# Changes to an antibody Fv against ribosomal protein bS16

The target, small ribosomal subunit protein bS16 from Magnetococcus marinus: MAVCIRLARGGKKKKPVYSVVVADKRMARDGRFLEKLGQYIPMKEGGTFAINQERYAHWISQGAKPSETVGKLVAKQQNAAEA

The starting Fv, with heavy (HC) and light (LC) chains each numbered sequentially: VH: EVQLVESGGGLVQPGGSLRLSCAASGFTFSDYDMNWVRQAPGKGLEWVGEIENKANSYTTHYAESVKGRFTISRDDSKNSLYLQMNSLKTEDTAVYYCAREAVREDEDYGRKLGFDPWGQGTTVTVSS VL: DIVMTQTPLSLSVTPGQPASISCKSSQSLLFIVDVYRLNWVLQKPGQSPQRLIYEASNRASGVPDRFSGSGSGTDFTLKISRVEAEDVGVYYCMQNWDNPTFGQGTKLEIK

Predicted complex (target, then binder):
């Protein structure tokens, strides 16, 4: 129950770059995480999202809970690939 | 319940100085970024500057029109925000508002929900 | 700085009729998936500004549902479905993506 997949902020104030990270819910307060799965850059060309699909699926299979935002990003990427 | 009250406005000559205060209540002041916004007579709103919260080391940012002349500071132990205005010009004549940047923690990021609340304003007149 | 441009700058509306205000930004206000750092602020005569809409489309607490915000990217709209007398005032769009900036304001009057 304590493992989630969420964004962690980096980059500059005007050009944020988010890491997609696996973290224990307690670790989220400290900014530490277990694994980086990818990145999201909202300002690059309408938003650039990249994620290691194999590692994402692995953590999902282990019961990790994606945040609403991560879920939307993954779903949006999957829909675009199917088109 | 959440309240901001500005004070310290008045009449000052060009080139003079004035210090504005904003008293905050009803929330944990040290958790919030704070802003100054002004409104010249008959004109629109103009952002003056901000001071970030304690977690972001009280970093300040200013509009170009005031950079180098105005200094924003805060005293979290007194729940107070300040605006030190030096080298005042007639175009600095305005009602000055303090405003809190409302936020909500999301598990992914801190969400910025606009300015809420605003104070009632204090009037600064820069005139010979 | 991000320039915010409002149109129209003045509206005169018969009570009960709709009103629409446009706000355009000099760059995208997209922050994260579908979240835009665009706000609407109302200043009623003789009063301090008050928050109306945040994140382009979310109504602040106590704001009637006749107010709605929409838009994406650089183009945003505030709509009032049926204008009432208490809606008189000046409406500003404001971006808080970067150092905040305001539009010029739109004065709404009842005719």
């Amino acid at each position: 129950m304590a493992v989630c997949i969420r964004l962690a902020r980096g980059g500059k104030k005007k050009k944020p770059v988010y890491s997609v990270v696996v973290a224990d819910k307690r670790m989220a307060r400290d900014g530490r995480f277990l694994e980086k799965l990818g990145q999201y850059i909202p300002m690059k060309e309408g938003g650039t999202f990249a994620i290691n699909q194999e590692r994402y699926a692995h953590w999902i299979s282990q019961g990790a809970k994606p945040s609403e935002t991560v879920g939307k990003l993954v779903a949006k990427q999957q829909n675009a690939a199917e088109a | 319940e959440v309240q901001l009250v500005e004070s310290g406005g008045g009449l000052v000559q060009p080139g003079g100085s004035l210090r504005l205060s904003c008293a905050a209540s009803g929330f944990t002041f040290s958790d919030y970024d704070m802003n100054w916004v002004r409104q010249a007579p008959g004109k629109g709103l103009e952002w003056v500057g901000e001071i970030e919260n304690k977690a972001n080391s009280y970093t300040t940012h200013y509009a170009e029109s005031v950079k180098g002349r105005f200094t924003i500071s805060r005293d979290d132990s007194k729940n107070s925000l300040y605006l030190q205005m030096n080298s005042l010009k007639t175009e600095d004549t305005a009602v000055y508002y303090c405003a809190r940047e409302a936020v909500r923690e999301d598990e992914d990021y801190g969400r910025k929900l606009g300015f809420d609340p605003w104070g009632q304003g204090t009037t600064v007149t820069v005139s010979s | 700085d991000i320039v915010m441009t409002q149109t129209p700058l003045s509206l005169s509306v018969t009570p009960g009729q709709p009103a629409s205000i446009s706000c355009k930004s000099s760059q995208s206000l997209l922050f994260i998936v579908d979240v835009y750092r665009l706000n609407w602020v109302l200043q009623k005569p003789g009063q301090s500004p008050q928050r109306l809409i945040y994140e382009a489309s979310n109504r602040a607490s106590g704001v009637p549902d006749r107010f709605s915000g929409s838009g994406s990217g650089t183009d945003f709209t505030l709509k009032i479905s049926r204008v009432e007398a208490e809606d008189v005032g000046v409406y500003y769009c404001m971006q808080n993506w970067d150092n905040p900036t305001f539009g010029q304001g739109t004065k709404l009057e009842i005719k």

All structures and binding outcomes were predicted by modelling, not measured.

## LC N58K + LC W97R

This mutant was probably inferior by the score, so the starting design remained the parent. LC K58 formed a new salt bridge with target E68, and LC R97 lay against target M43 as the tryptophan had. However, the pose shifted, separating HC E107 from target S67 and LC V33 from target L73, which may have outweighed the gain.

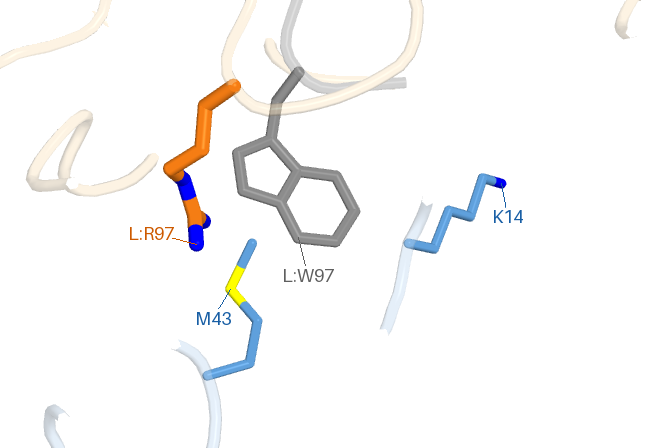
LC W97R with target K14 and M43, showing the old side chain in gray, the new one in orange and target residues in blue. The close-ups each come from a single predicted structure, whose polar contacts are dashed; the description keeps to bonds found in a majority of the models.

## HC D108M + LC S28Y

Predicted binding was probably reduced, and the parent was kept. HC D108, in CDR-H3, had hydrogen-bonded to target S67, T69 and the L7 backbone. Methionine, poorly suited to such bonds, rested against target R29 in a shifted pose. A new contact between LC Y28 and target E45 apparently did not compensate.

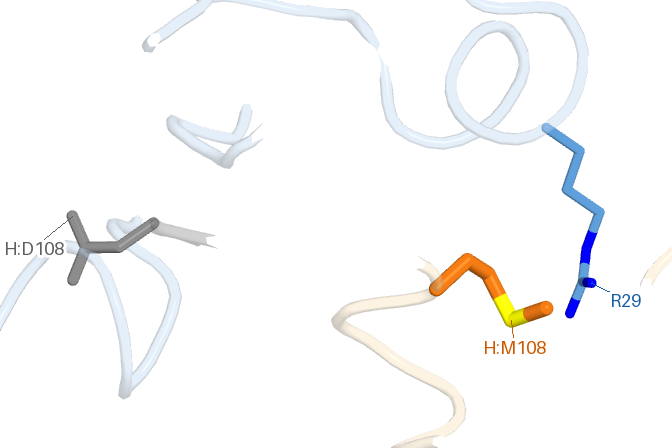
HC D108M with target R29, the old binder overlaid on the new pose.

## LC F31L + LC V33F

The mutant was expected to be a far weaker binder and was discarded. In the parent's CDR-L1, F31 grazed target Y18 and P42, while LC V33 sat against target K72 and L73 and hydrogen-bonded through its backbone to target Y40. Phenylalanine may have been too bulky for the valine's place, but no reliable pose emerged to confirm this.

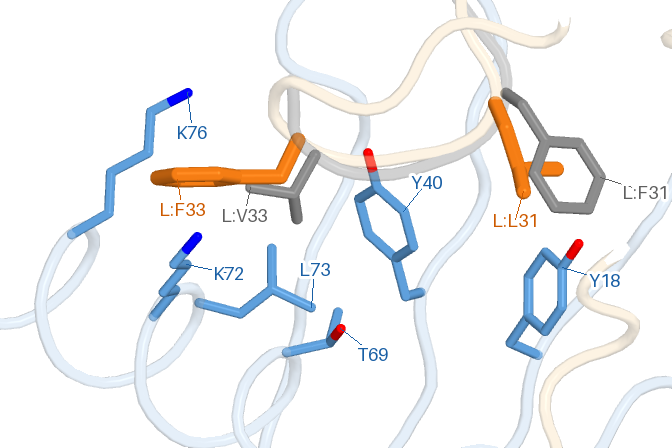
LC F31L + LC V33F with target Y18, Y40, T69, K72, L73 and K76.

## HC E105P + LC W97R

This pair probably reduced predicted binding and was not retained. HC position 105 made no lasting target contact before or after. LC R97 exchanged the tryptophan's packing against target M43 for a hydrogen bond to the target P42 backbone. The pose moved and HC D108 lost its packing against target L7, possibly because proline constrained CDR-H3.

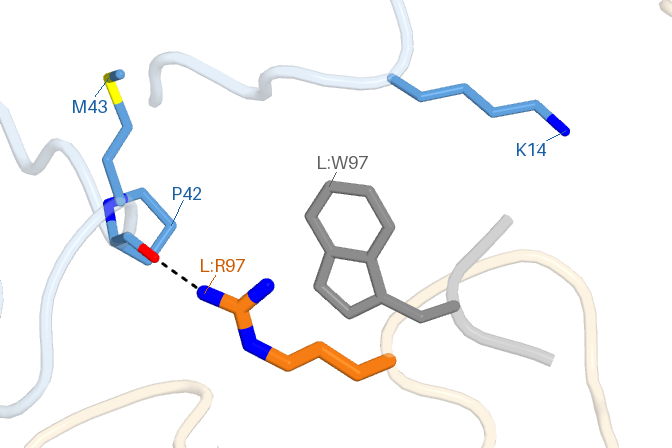
LC W97R with target K14, P42 and M43.

## HC E107S + LC L30F

By the score, this mutant was inferior, and the parent stood. HC E107 had leaned on target S67, whereas LC L30 had only brushed target G46. The mutant could not be placed confidently on the target, and these modest contacts did not reveal why.

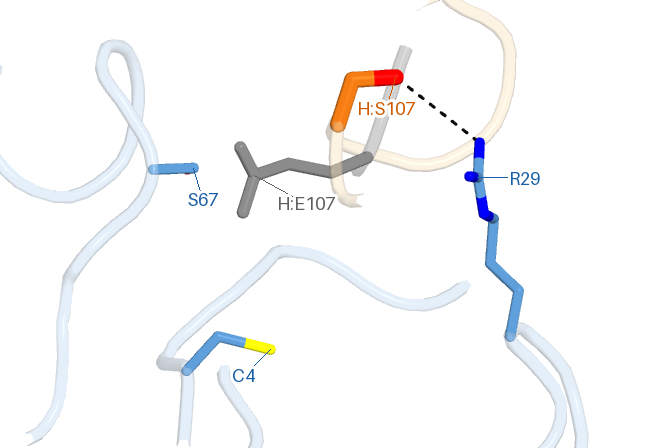
HC E107S with target C4, R29 and S67.

## HC D108H + LC F31M

Predicted binding was greatly reduced, and both changes were dropped. They removed the aspartate that bonded to target L7, S67 and T69 and the aromatic ring beside target Y18 and P42. No dependable pose remained. Histidine, like methionine, may have been a poor substitute for a compact carboxylate, although the LC change could also have been responsible.

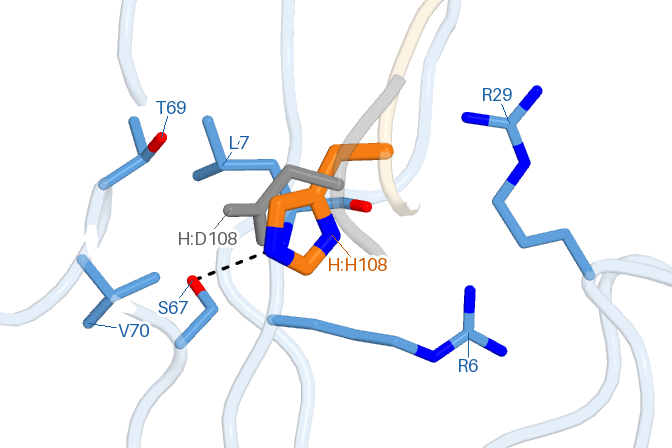
HC D108H with target R6, L7, R29, S67, T69 and V70.

## LC W97Q + LC D98W

A weaker binder was predicted, so the parent was retained. In CDR-L3, Q97 preserved the contact with target M43. LC W98 lay across target K14, P16 and M43 but gave up the aspartate's salt bridge to that lysine. The Fv also shifted, losing packing at target L7 and L73, so the added bulk seemed a poor trade.

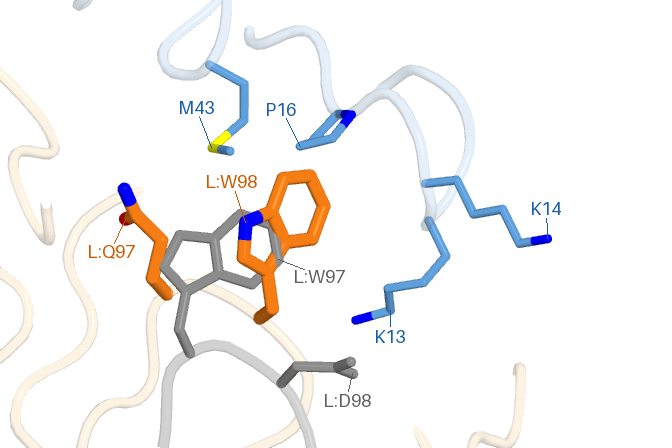
LC W97Q + LC D98W with target K13, K14, P16 and M43.

## HC E105K + HC K112Y

This CDR-H3 mutant was far superior by the score and became the parent. HC Y112 packed against target K13, whereas the original lysine had no stable partner; HC position 105 still had none. Target K13 also gained contact with HC D33 and a salt bridge with HC E101, and HC N56 hydrogen-bonded to target R9. Replacing a positive charge with a ring plausibly helped accommodate the target lysine, though neither change was tested alone.

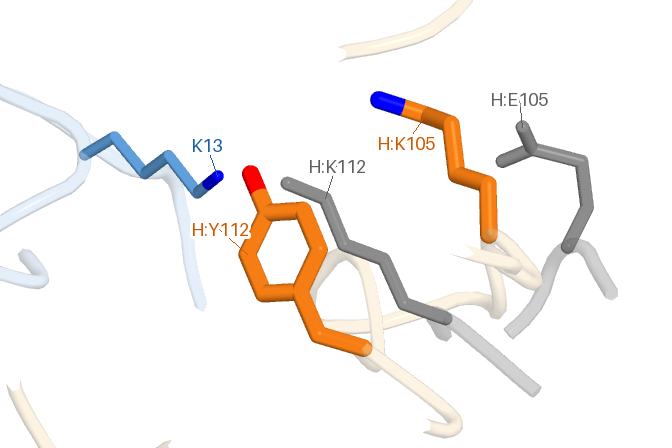
HC E105K + HC K112Y with target K13.

## HC N56D + HC K105E

Predicted binding was essentially unchanged, and the parent stayed. In CDR-H2, D56 turned the hydrogen bond with target R9 into a salt bridge. HC position 105 returned to glutamate, still without a steady contact. Unless these changes offset each other, the preceding gain probably owed more to HC Y112 than to HC K105.

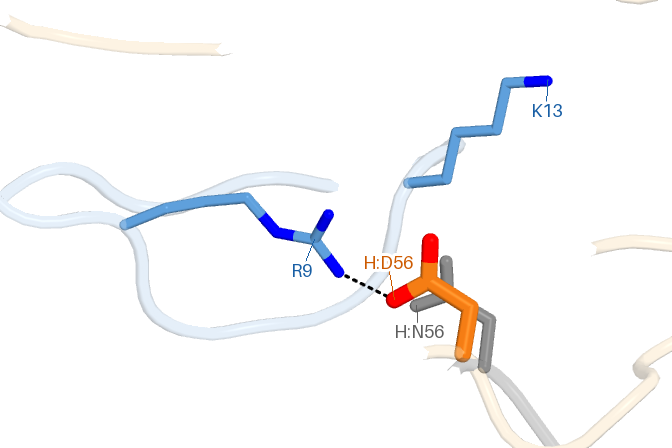
HC N56D with target R9 and K13.

## HC E101W + HC Y112D

The mutant was far inferior by the score and was set aside. HC W101 merely skimmed target K13 where the glutamate had formed a salt bridge, and HC D112 lost the tyrosine's packing. The bond from HC N56 to target R9 also disappeared. New CDR-H3 bonds to target R29 did not rescue the design, suggesting that enclosing target K13 mattered more.

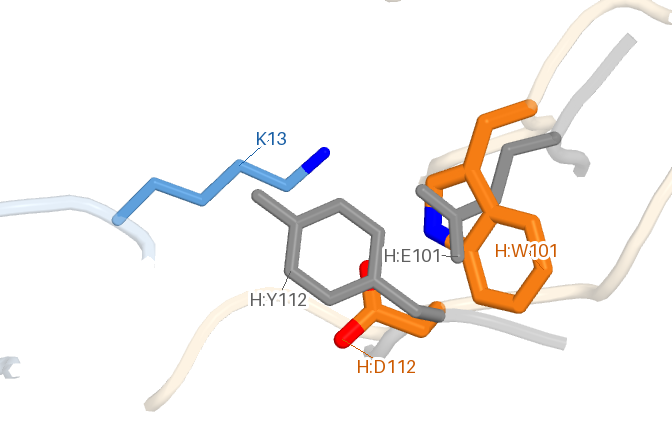
HC E101W + HC Y112D with target K13.

## LC F31V + LC R59L

These changes sharply reduced predicted binding and were not carried forward. In the current parent, LC F31 nestled among target P16, Y18, P42 and M43, with a backbone hydrogen bond to target Y40. LC R59 had no persistent contact. The mutant gave no reliable pose, but valine was plausibly too small to cover this hydrophobic patch.

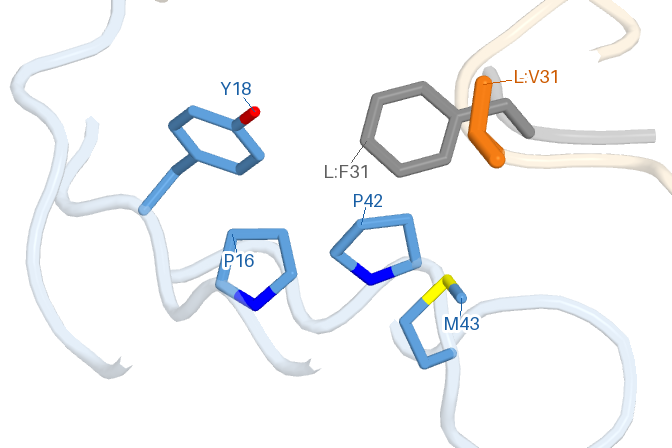
LC F31V with target P16, Y18, P42 and M43.

## LC V35D + LC W97R

Predicted binding was improved, making this mutant the new parent. LC R97 hydrogen-bonded to the target P42 backbone in place of the tryptophan's contact with target M43. Neither residue at LC position 35 engaged the target steadily. Arginine suits an exposed backbone carbonyl, but it had also appeared in two probably inferior mutants, so any benefit seemed to depend on the parent or the accompanying change.

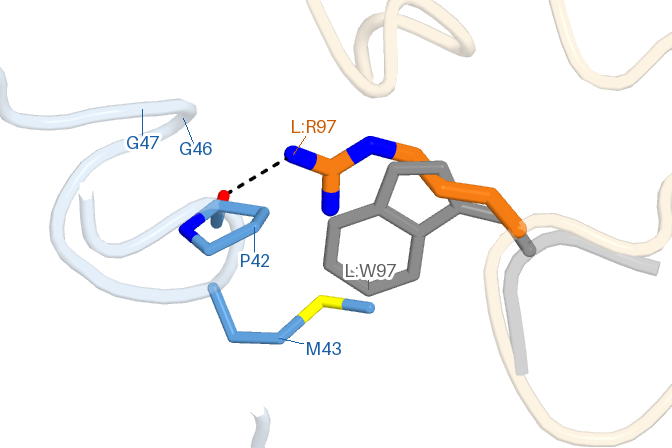
LC W97R with target P42, M43, G46 and G47.

## HC E50D + HC Y112W

This mutant was expected to bind more weakly and was rejected. HC E50, in CDR-H2, had formed salt bridges with target K13 and K14, but the shorter aspartate reached only K14. HC W112 lost the tyrosine's contact with target K13. Although both changes were conservative, reach and shape appeared to matter around this lysine.

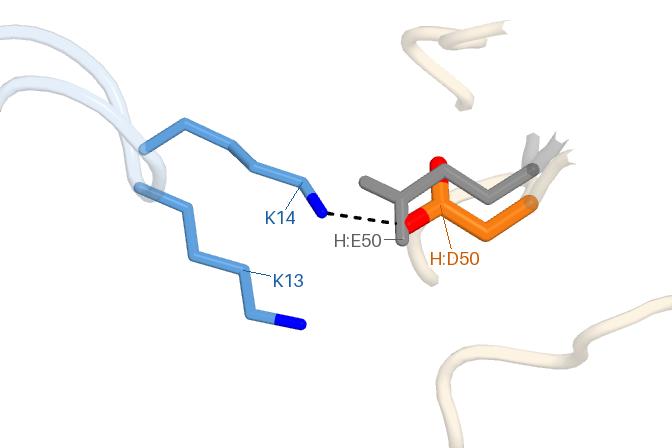
HC E50D with target K13 and K14.

## HC R104E + HC L113Q

Slightly superior by the score, this mutant replaced the parent. Neither CDR-H3 position held a steady target contact before or after, although HC E107 regained its packing against target S67. Direct contacts did not explain the gain; a more negative loop may have suited the basic target surface.

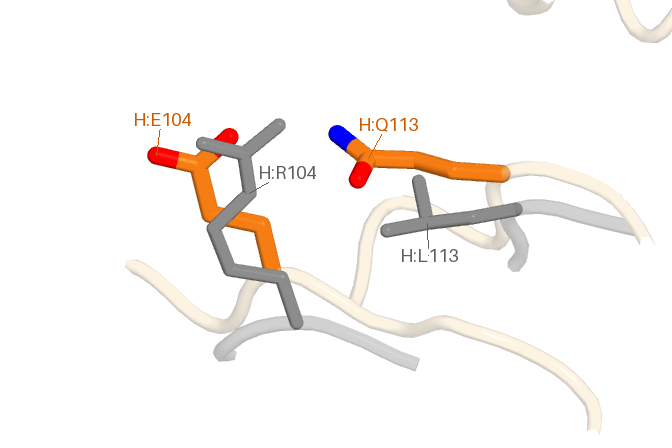
HC R104E + HC L113Q, with no target residue near enough to draw.

## HC N56D + LC A60S

Predicted binding stayed about the same, and the parent was kept. HC D56 again replaced a hydrogen bond to target R9 with a salt bridge, while LC position 60 remained without a stable partner. HC E107 traded target S67 for a backbone hydrogen bond to target R29, and HC D108 lost its bond to target T69, perhaps cancelling any benefit.

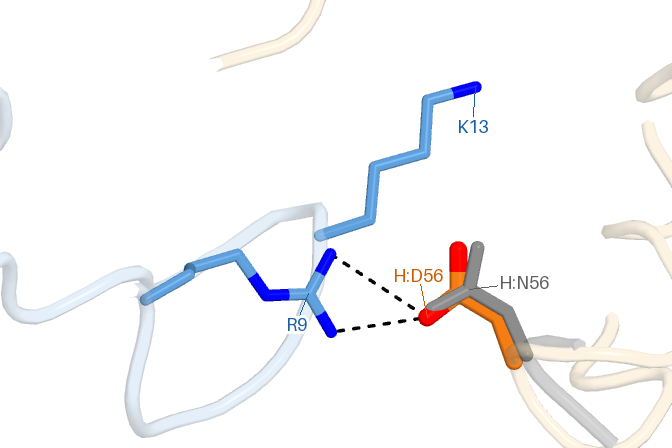
HC N56D with target R9 and K13.

## HC R104E + HC E105K + HC K112Y + HC L113Q + LC V35D + LC W97R

The best design combined these changes. It had a confidently modelled interface and was expected to be a far stronger binder than the starting Fv.

Its sequence: VH: EVQLVESGGGLVQPGGSLRLSCAASGFTFSDYDMNWVRQAPGKGLEWVGEIENKANSYTTHYAESVKGRFTISRDDSKNSLYLQMNSLKTEDTAVYYCAREAVEKDEDYGRYQGFDPWGQGTTVTVSS VL: DIVMTQTPLSLSVTPGQPASISCKSSQSLLFIVDDYRLNWVLQKPGQSPQRLIYEASNRASGVPDRFSGSGSGTDFTLKISRVEAEDVGVYYCMQNRDNPTFGQGTKLEIK

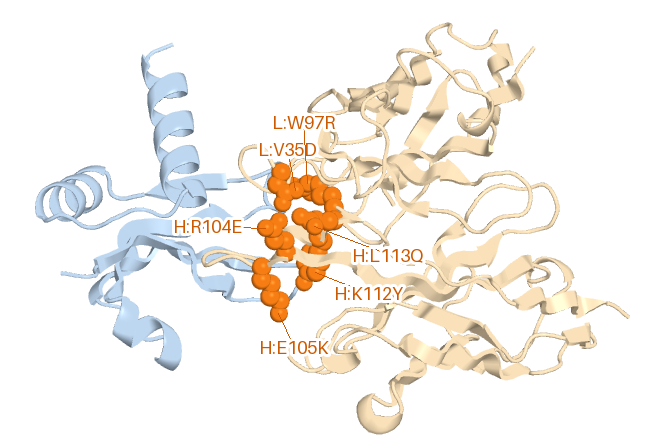
The final complex, with the target in pale blue, the binder in pale orange and side chains that differ from the start as orange spheres.

The predictions favored a binder that met the target's basic loop with acidic side chains: HC D33, E50 and E101 around target K13, with HC E50 long enough to reach target K14 too. Tyrosine at HC 112 supplied packing that lysine, aspartate and tryptophan did not. At HC 56, asparagine and aspartate appeared to serve target R9 about equally.

They also favored a small hydrogen-bond acceptor, HC D108, at target L7, S67 and T69; an aromatic ring, LC F31, among target P16, Y18, P42 and M43; and aliphatic LC I32 and V33 against the target helix bearing L73. Nearby, LC D34 paired with target K72, and LC R97 bonded to the target P42 backbone.

Because changes came in pairs, the cautions were inferences. The predictions argued against shrinking LC F31, enlarging LC V33, replacing HC D108 or LC D98 with bulkier residues, and disturbing the acidic and aromatic side chains around target K13.